The starting design is an 86-residue minibinder that lays its first helix against a mostly helical surface of a bacterial anti-sigma factor antagonist.

Target: MAQLTIQQRQSGDVTILDLAGKIAIGEGAVVLRQAVHQALEDGKKKLVLHLANVSSVDSSGIGELVSAYTRMSNHGGALKLLALPSKVQDVLMITRLLTVFETFDSEQEALASFQ

Starting binder: SKLDKKEWEAKELVEAYLQIIHAGITDMIWSIFDELHKKFKESGLDKELDKLKNKIIDIVNKIFKKLIKIFLKIVEKIFKILYKLQ

Backbone model:
Amino acid sequence: MAQLTIQQRQSGDVTILDLAGKIAIGEGAVVLRQAVHQALEDGKKKLVLHLANVSSVDSSGIGELVSAYTRMSNHGGALKLLALPSKVQDVLMITRLLTVFETFDSEQEALASFQ
Amino acid sequence: SKLDKKEWEAKELVEAYLQIIHAGITDMIWSIFDELHKKFKESGLDKELDKLKNKIIDIVNKIFKKLIKIFLKIVEKIFKILYKLQ
Repeated sequence: MAQLTIQQRQSGDVTILDLAGKIAIGEGAVVLRQAVHQALEDGKKKLVLHLANVSSVDSSGIGELVSAYTRMSNHGGALKLLALPSKVQDVLMITRLLTVFETFDSEQEALASFQ
Repeated sequence: SKLDKKEWEAKELVEAYLQIIHAGITDMIWSIFDELHKKFKESGLDKELDKLKNKIIDIVNKIFKKLIKIFLKIVEKIFKILYKLQ
């Protein structure tokens, strides 16, 4: 059974990845890396990670989130976070990485931020 | 205590930053192999290149697992000294 599942949606030129489960050492971080890699190969420049159903993130998951952000930026795009659960927000605050990301509570606001 | 909380936070910070470096090296390996797939696409080597990539990633994963343990031990030693000076 997969540690993390990702469903891809498109809203205009914004790609939304609906994550569910754990972004953690092992399969979860790999699944996220593969999804972001695929989006970049498909030429996607505007990416939203929908995190409402993410139950946990460990240090490996944090590393992958920062790496995904960096890869999107290096390819002329942007990665933004939607519906950040409090546990994930707390880990980002403790590690002093929360300010790296633009975060939104609603999908409409996340989509509007790209305009 | 305040010092116990600071030790826990230091460990979280060290581990997170080492994993950021780990992910960056993994991305670099993916980028190198993406270029190799392009350069050798007519050579029929895609499976061999993927096997090599995965083997290298496994080695890097093992190195970083050990590296994180070492750095966490260093943090523990630093805080033992700080506890004595308190």

Binder residues W8, L13, A16, Y17 and I20 cover a largely nonpolar patch formed by target V66, I94, T95 and L97. Further along, binder T26, D27 and W30 meet a more polar region around target R33, H37 and R71.

All structures and outcomes here are computed, not measured, and real binding may differ. Each trial makes one swap in the binder and is judged against the reference, the best design so far.

Is E9T bad news for binding? Prediction: yes, binding suffers. Binder E9 only grazes target I94, yet with threonine the binder has no reliable placement. So light a contact hardly explains this, though threonine's lower preference for helices may contribute.

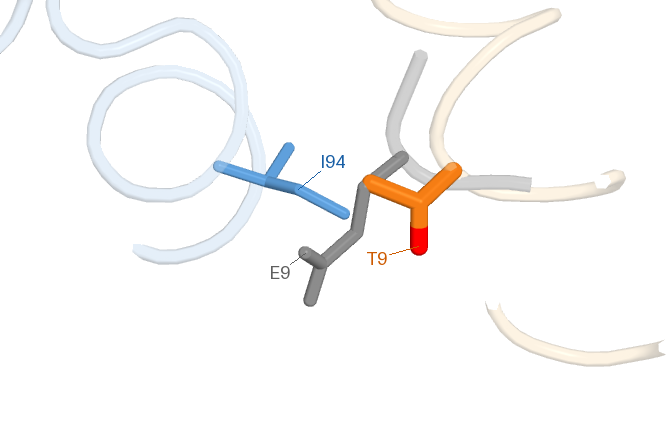
E9T near target I94, with the old side chain gray, the new one orange and target residues blue. In every panel, a dashed line is a polar contact in that particular model; the text counts only contacts that most of the models share.

Is D27L an improvement or a regression? Prediction: a large regression. Binder D27 forms salt bridges with target R33 and R71 and a hydrogen bond to target S67. A leucine side chain can make none of these, which probably explains why no convincing complex emerges.

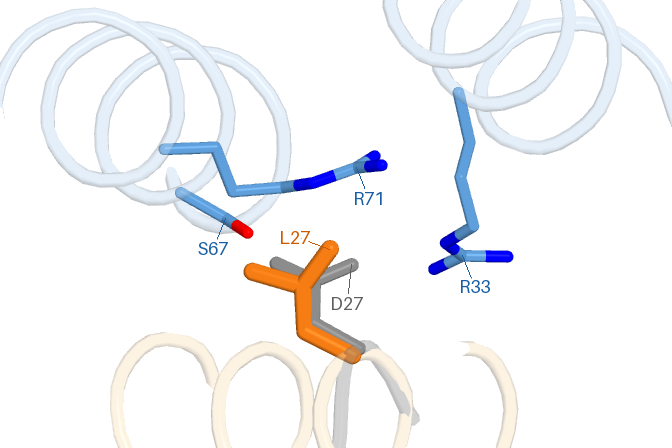
D27L laid onto the earlier design's pose, with target R33, S67 and R71.

Is L13I worth making if the goal is tighter binding? Prediction: yes, it likely binds better. Leucine rests against target T95, whereas isoleucine lightly brushes target I94, T95 and R96, and binder A23 gains contact with target G63. The different branching may let the helix seat better. L13I joins the reference.

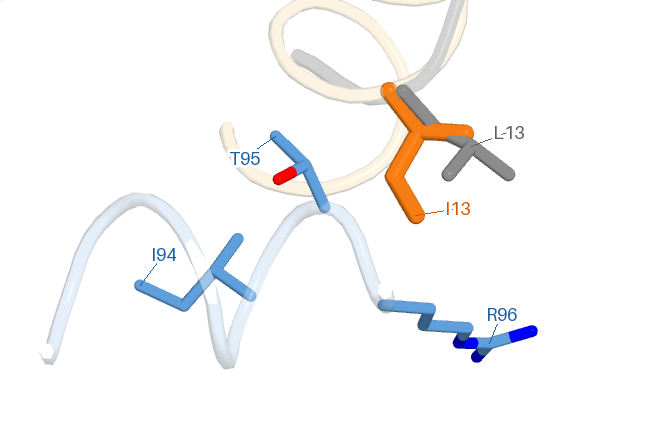
L13I beside target I94, T95 and R96.

Good or bad for binding: D27E? Prediction: very bad. Aspartate bonds to target S67 and R71, while the glutamate variant finds no dependable fit. The charge is unchanged, which suggests that side-chain length matters here.

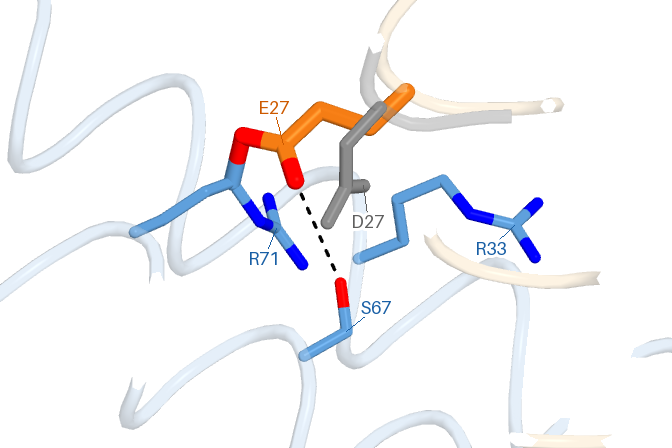
D27E with target R33, S67 and R71.

Is T26D harmful or helpful? Prediction: very harmful, apparently. Threonine lies against target R33, and with aspartate the binder's position becomes uncertain. An acid beside arginine looks attractive, but it may sacrifice packing or crowd the negative charge of binder D27.

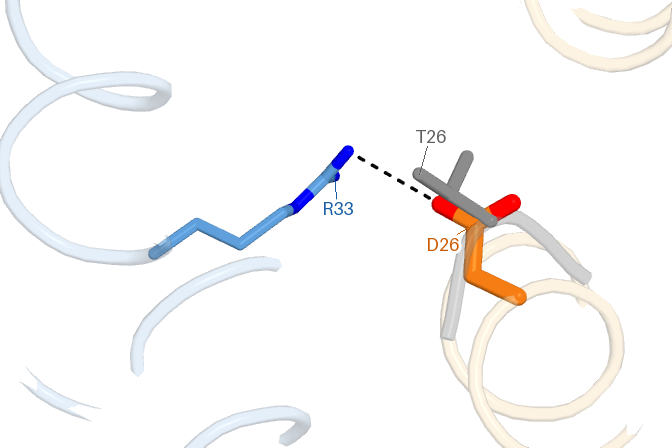
T26D next to target R33.

Would H22R leave binding unaffected? Prediction: no, binding would rise sharply. Histidine has no steady partner, whereas arginine forms a salt bridge with target E64, probably helped by its reach and dependable positive charge. Binder D34 also gains a hydrogen bond to target H37. H22R is carried forward alongside L13I.

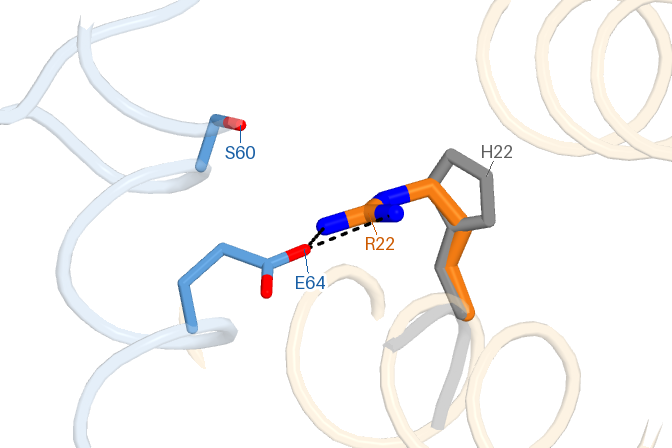
H22R with target S60 and E64.

Does D34E spell trouble for binding? Prediction: yes, binding weakens. The hydrogen bond to target H37 gives way to simple packing, and the acid remains near the like charge of target E41. Binder D27 also stops packing against target R71. The extra length seems to cost contacts without relieving repulsion.

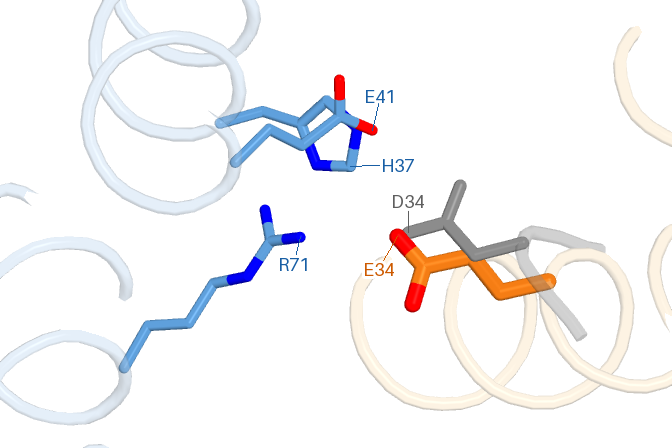
D34E with target H37, E41 and R71.

Does A23V improve on the reference or fall behind it? Prediction: it falls behind. Alanine sits against target G63, with its backbone hydrogen-bonded to target R33. Valine touches target G63 and E64 but loses that bond, and binder R22 trades its salt bridge for a hydrogen bond to target S60. Binder T26 and W30 lose contacts too, suggesting that added bulk shifts the helix.

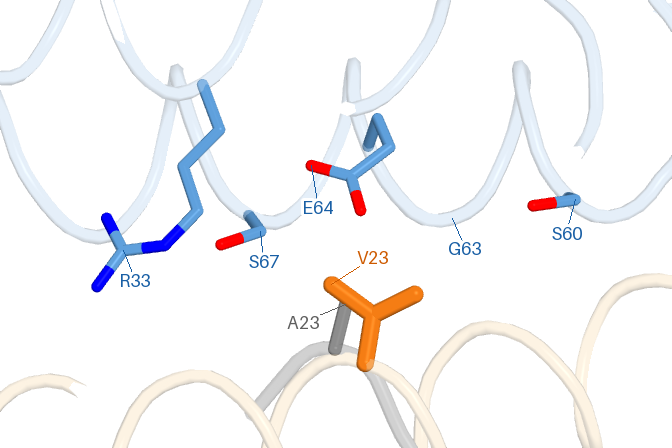
A23V among target R33, S60, G63, E64 and S67.

Is D27P worth synthesizing for tighter binding? Prediction: no, it probably binds far worse. No clear docking arrangement remains. Proline cannot reproduce aspartate's bonds to target R33 and S67, and it may also distort the binder's helix.

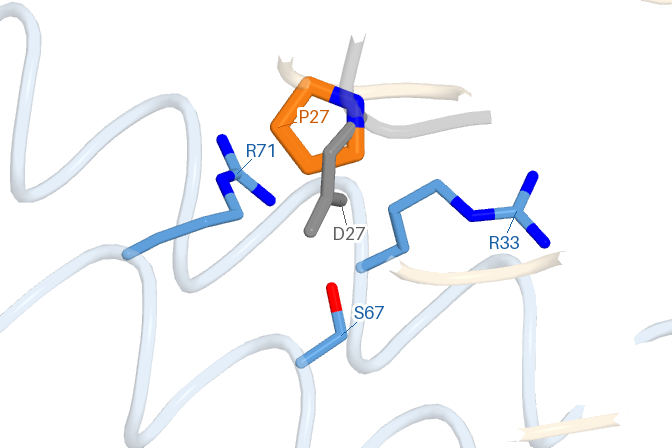
D27P facing target R33, S67 and R71.

Is E15Y good or bad for binding? Prediction: decidedly bad. In the reference, binder E15 only skims target S59, yet tyrosine leaves the complex poorly defined. The contacts do not account for so large an effect.

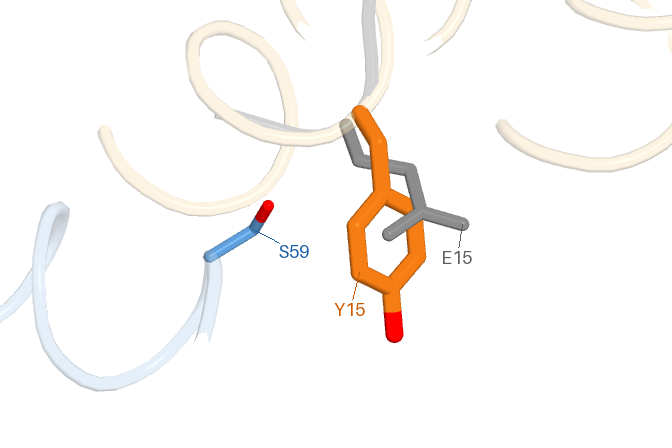
E15Y beside target S59.

Does D27Q help or harm? Prediction: it appears to do great harm. The binder no longer settles into a trustworthy position. Glutamine can form hydrogen bonds, but it lacks the charge for a salt bridge with target R33 and may be too long to engage target S67 as aspartate does.

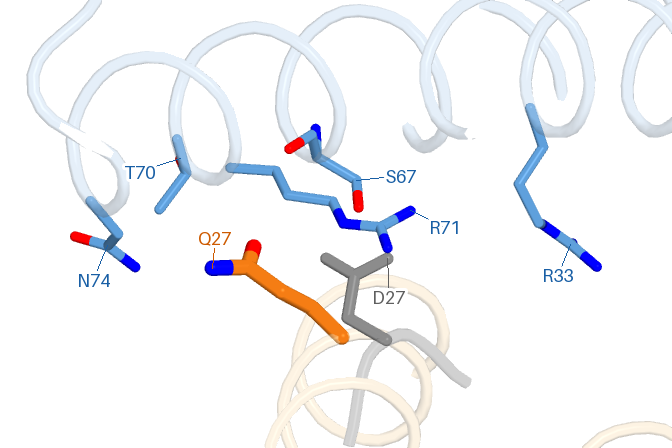
D27Q with target R33, S67, T70, R71 and N74.

Is it true that D34I makes no difference to binding? Prediction: no, binding would drop. Isoleucine removes the like charge near target E41, but touches target H37 without a hydrogen bond. Binder A23 and D27 also lose their bonds to target R33. As with D34E, giving up the histidine hydrogen bond may be part of the cost.

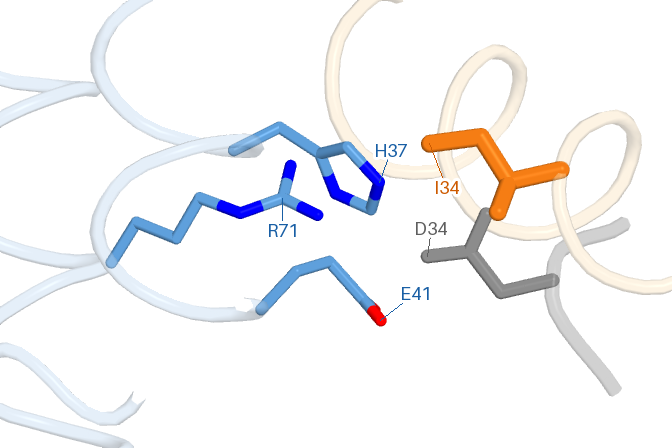
D34I near target H37, E41 and R71.

Is D27H bad news for binding? Prediction: yes, binding suffers badly. Aspartate bonds to target R33 and S67 and rests against target R71, whereas with histidine it is unclear where the binder sits. The ring is bulkier and carries no negative charge, which probably suits these arginines poorly.

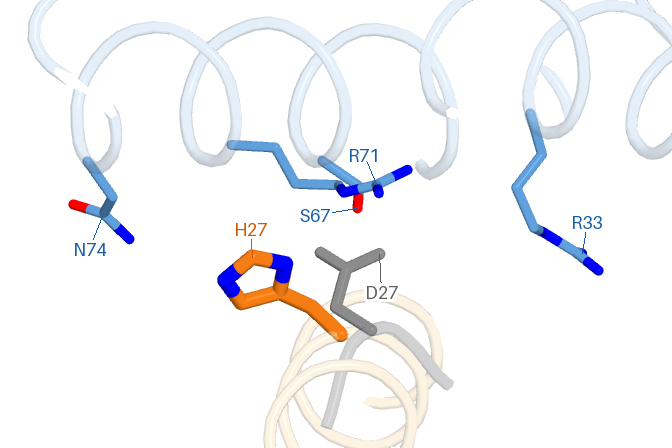
D27H with target R33, S67, R71 and N74.

Is I20L a step forward or back? Prediction: a long step back. Isoleucine nestles against target V66 and L97, while leucine keeps V66 but exchanges L97 for target G63. Binder A16 loses target I62, and binder D34 loses its hydrogen bond. The two side chains are similarly hydrophobic, so shape is the likely cause.

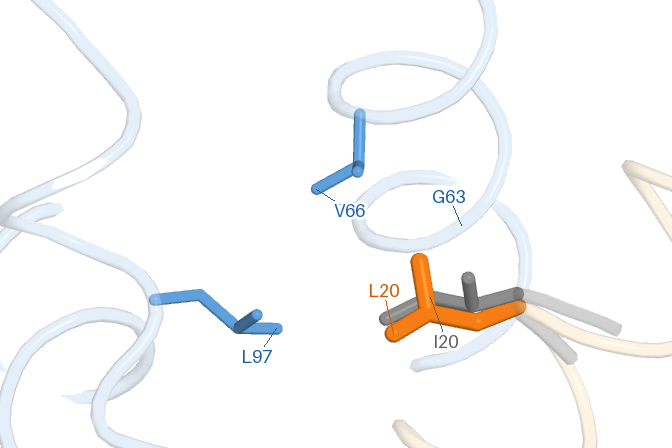
I20L with target G63, V66 and L97.

Would I13E be worth making for a tighter grip? Prediction: no, it probably binds much worse. Isoleucine lightly touches target I94 and T95, whereas glutamate presses on target T95 and R96 and forms a salt bridge with the latter. The added contacts do not explain the loss, though drawing a charge out of water beside a nonpolar patch may cost more than the bridge returns.

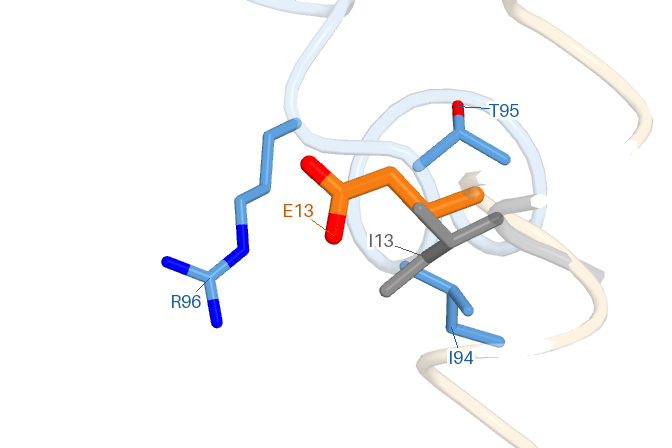
I13E beside target I94, T95 and R96.

Good or bad for binding: A23H? Prediction: very bad. Histidine adds hydrogen bonds to target S60 and E64, but the backbone bond to target R33 disappears. As with valine, binder R22 loses its salt bridge, and binder T26 and W30 lose packing on target R33 and H37, respectively. Again, space appears to be tight.

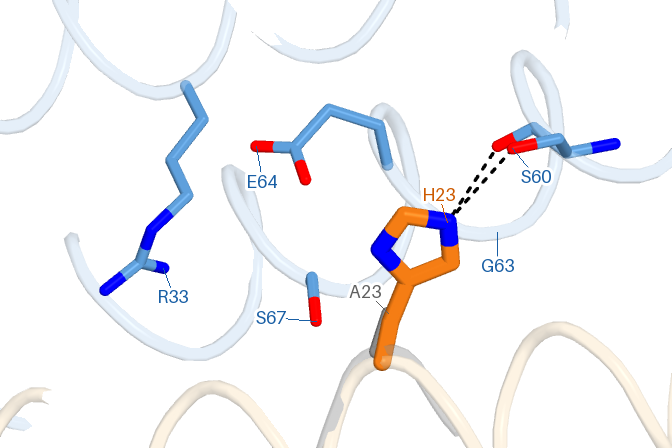
A23H among target R33, S60, G63, E64 and S67.

Is D27W harmful or helpful? Prediction: very harmful, apparently. Tryptophan spreads across target R33, V36, H37, L40 and R71, but aspartate's salt bridge and hydrogen bond are gone, as is the backbone bond from binder A23 to target R33. Broad contact seems a poor substitute for well-placed polar bonds.

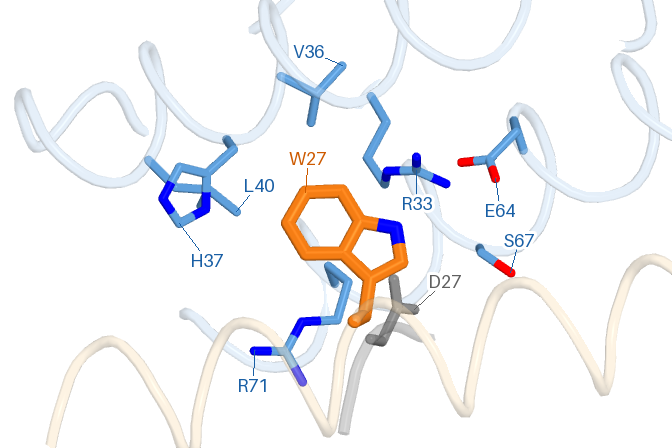
D27W against target R33, V36, H37, L40 and R71.

Would A16V leave binding unaffected? Prediction: no, binding would rise. Valine keeps alanine's contacts with target I62 and T95 and adds target S59. Binder I13 now packs against target I94, and binder Y17 against T95. This alanine seems to have spare room that a slightly larger nonpolar group can fill. A16V enters the reference.

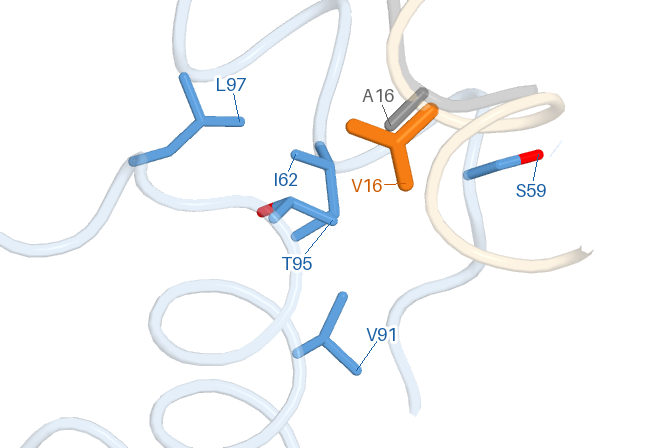
A16V with target S59, I62, V91, T95 and L97.

Is Y17W bad news for binding? Prediction: no, binding stays about the same. Both rings donate a hydrogen bond to the backbone of target T95 and lean on target L97, which may be why losing tyrosine's packing on T95 matters little. The reference keeps Y17.

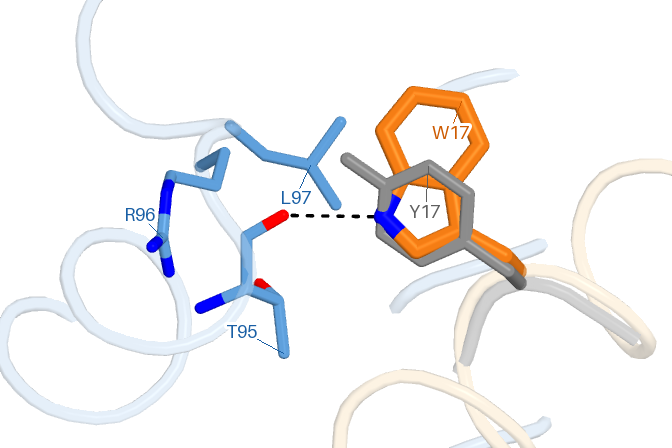
Y17W beside target T95, R96 and L97.

The best design overall is L13I+H22R+A16V. It has a confidently modelled interface and is predicted to bind far better than the start.

Final binder: SKLDKKEWEAKEIVEVYLQIIRAGITDMIWSIFDELHKKFKESGLDKELDKLKNKIIDIVNKIFKKLIKIFLKIVEKIFKILYKLQ

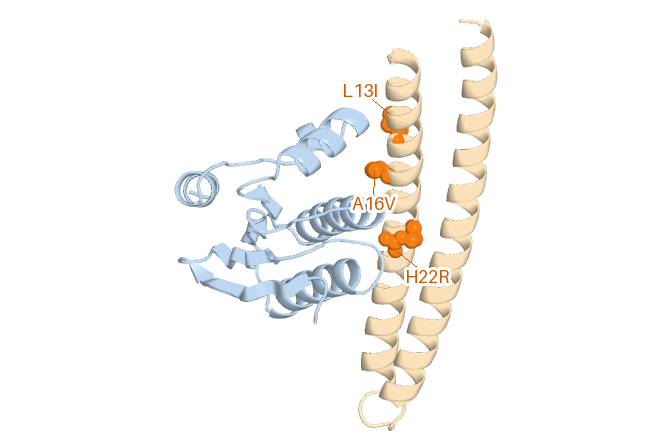
The final complex, with the target pale blue, the binder pale orange and the side chains of L13I+H22R+A16V as orange spheres.

For this target, the predictions favor a helix with closely fitted nonpolar side chains followed by precisely placed charges. Against target I62, V66, I94, T95 and L97, they prefer side chains that branch near the backbone: isoleucine at binder positions 13 and 20 and valine at 16. Binder position 17 accepts either tyrosine or tryptophan, each an aromatic hydrogen-bond donor.

In the polar region, they favor binder R22 to reach target E64, a small alanine at 23 against target G63, and threonine at 26 against target R33. Binder D27, which engages target R33, S67 and R71, far outperforms every replacement tried, and aspartate is also preferred at binder position 34, near target H37.

The predictions argue against bulk at binder position 23, acids at 13 or 26, and the swaps E9T and E15Y. They also warn against assuming that a similar side chain is safe, as D27E and I20L show, or that new contacts are worth the loss of existing polar bonds.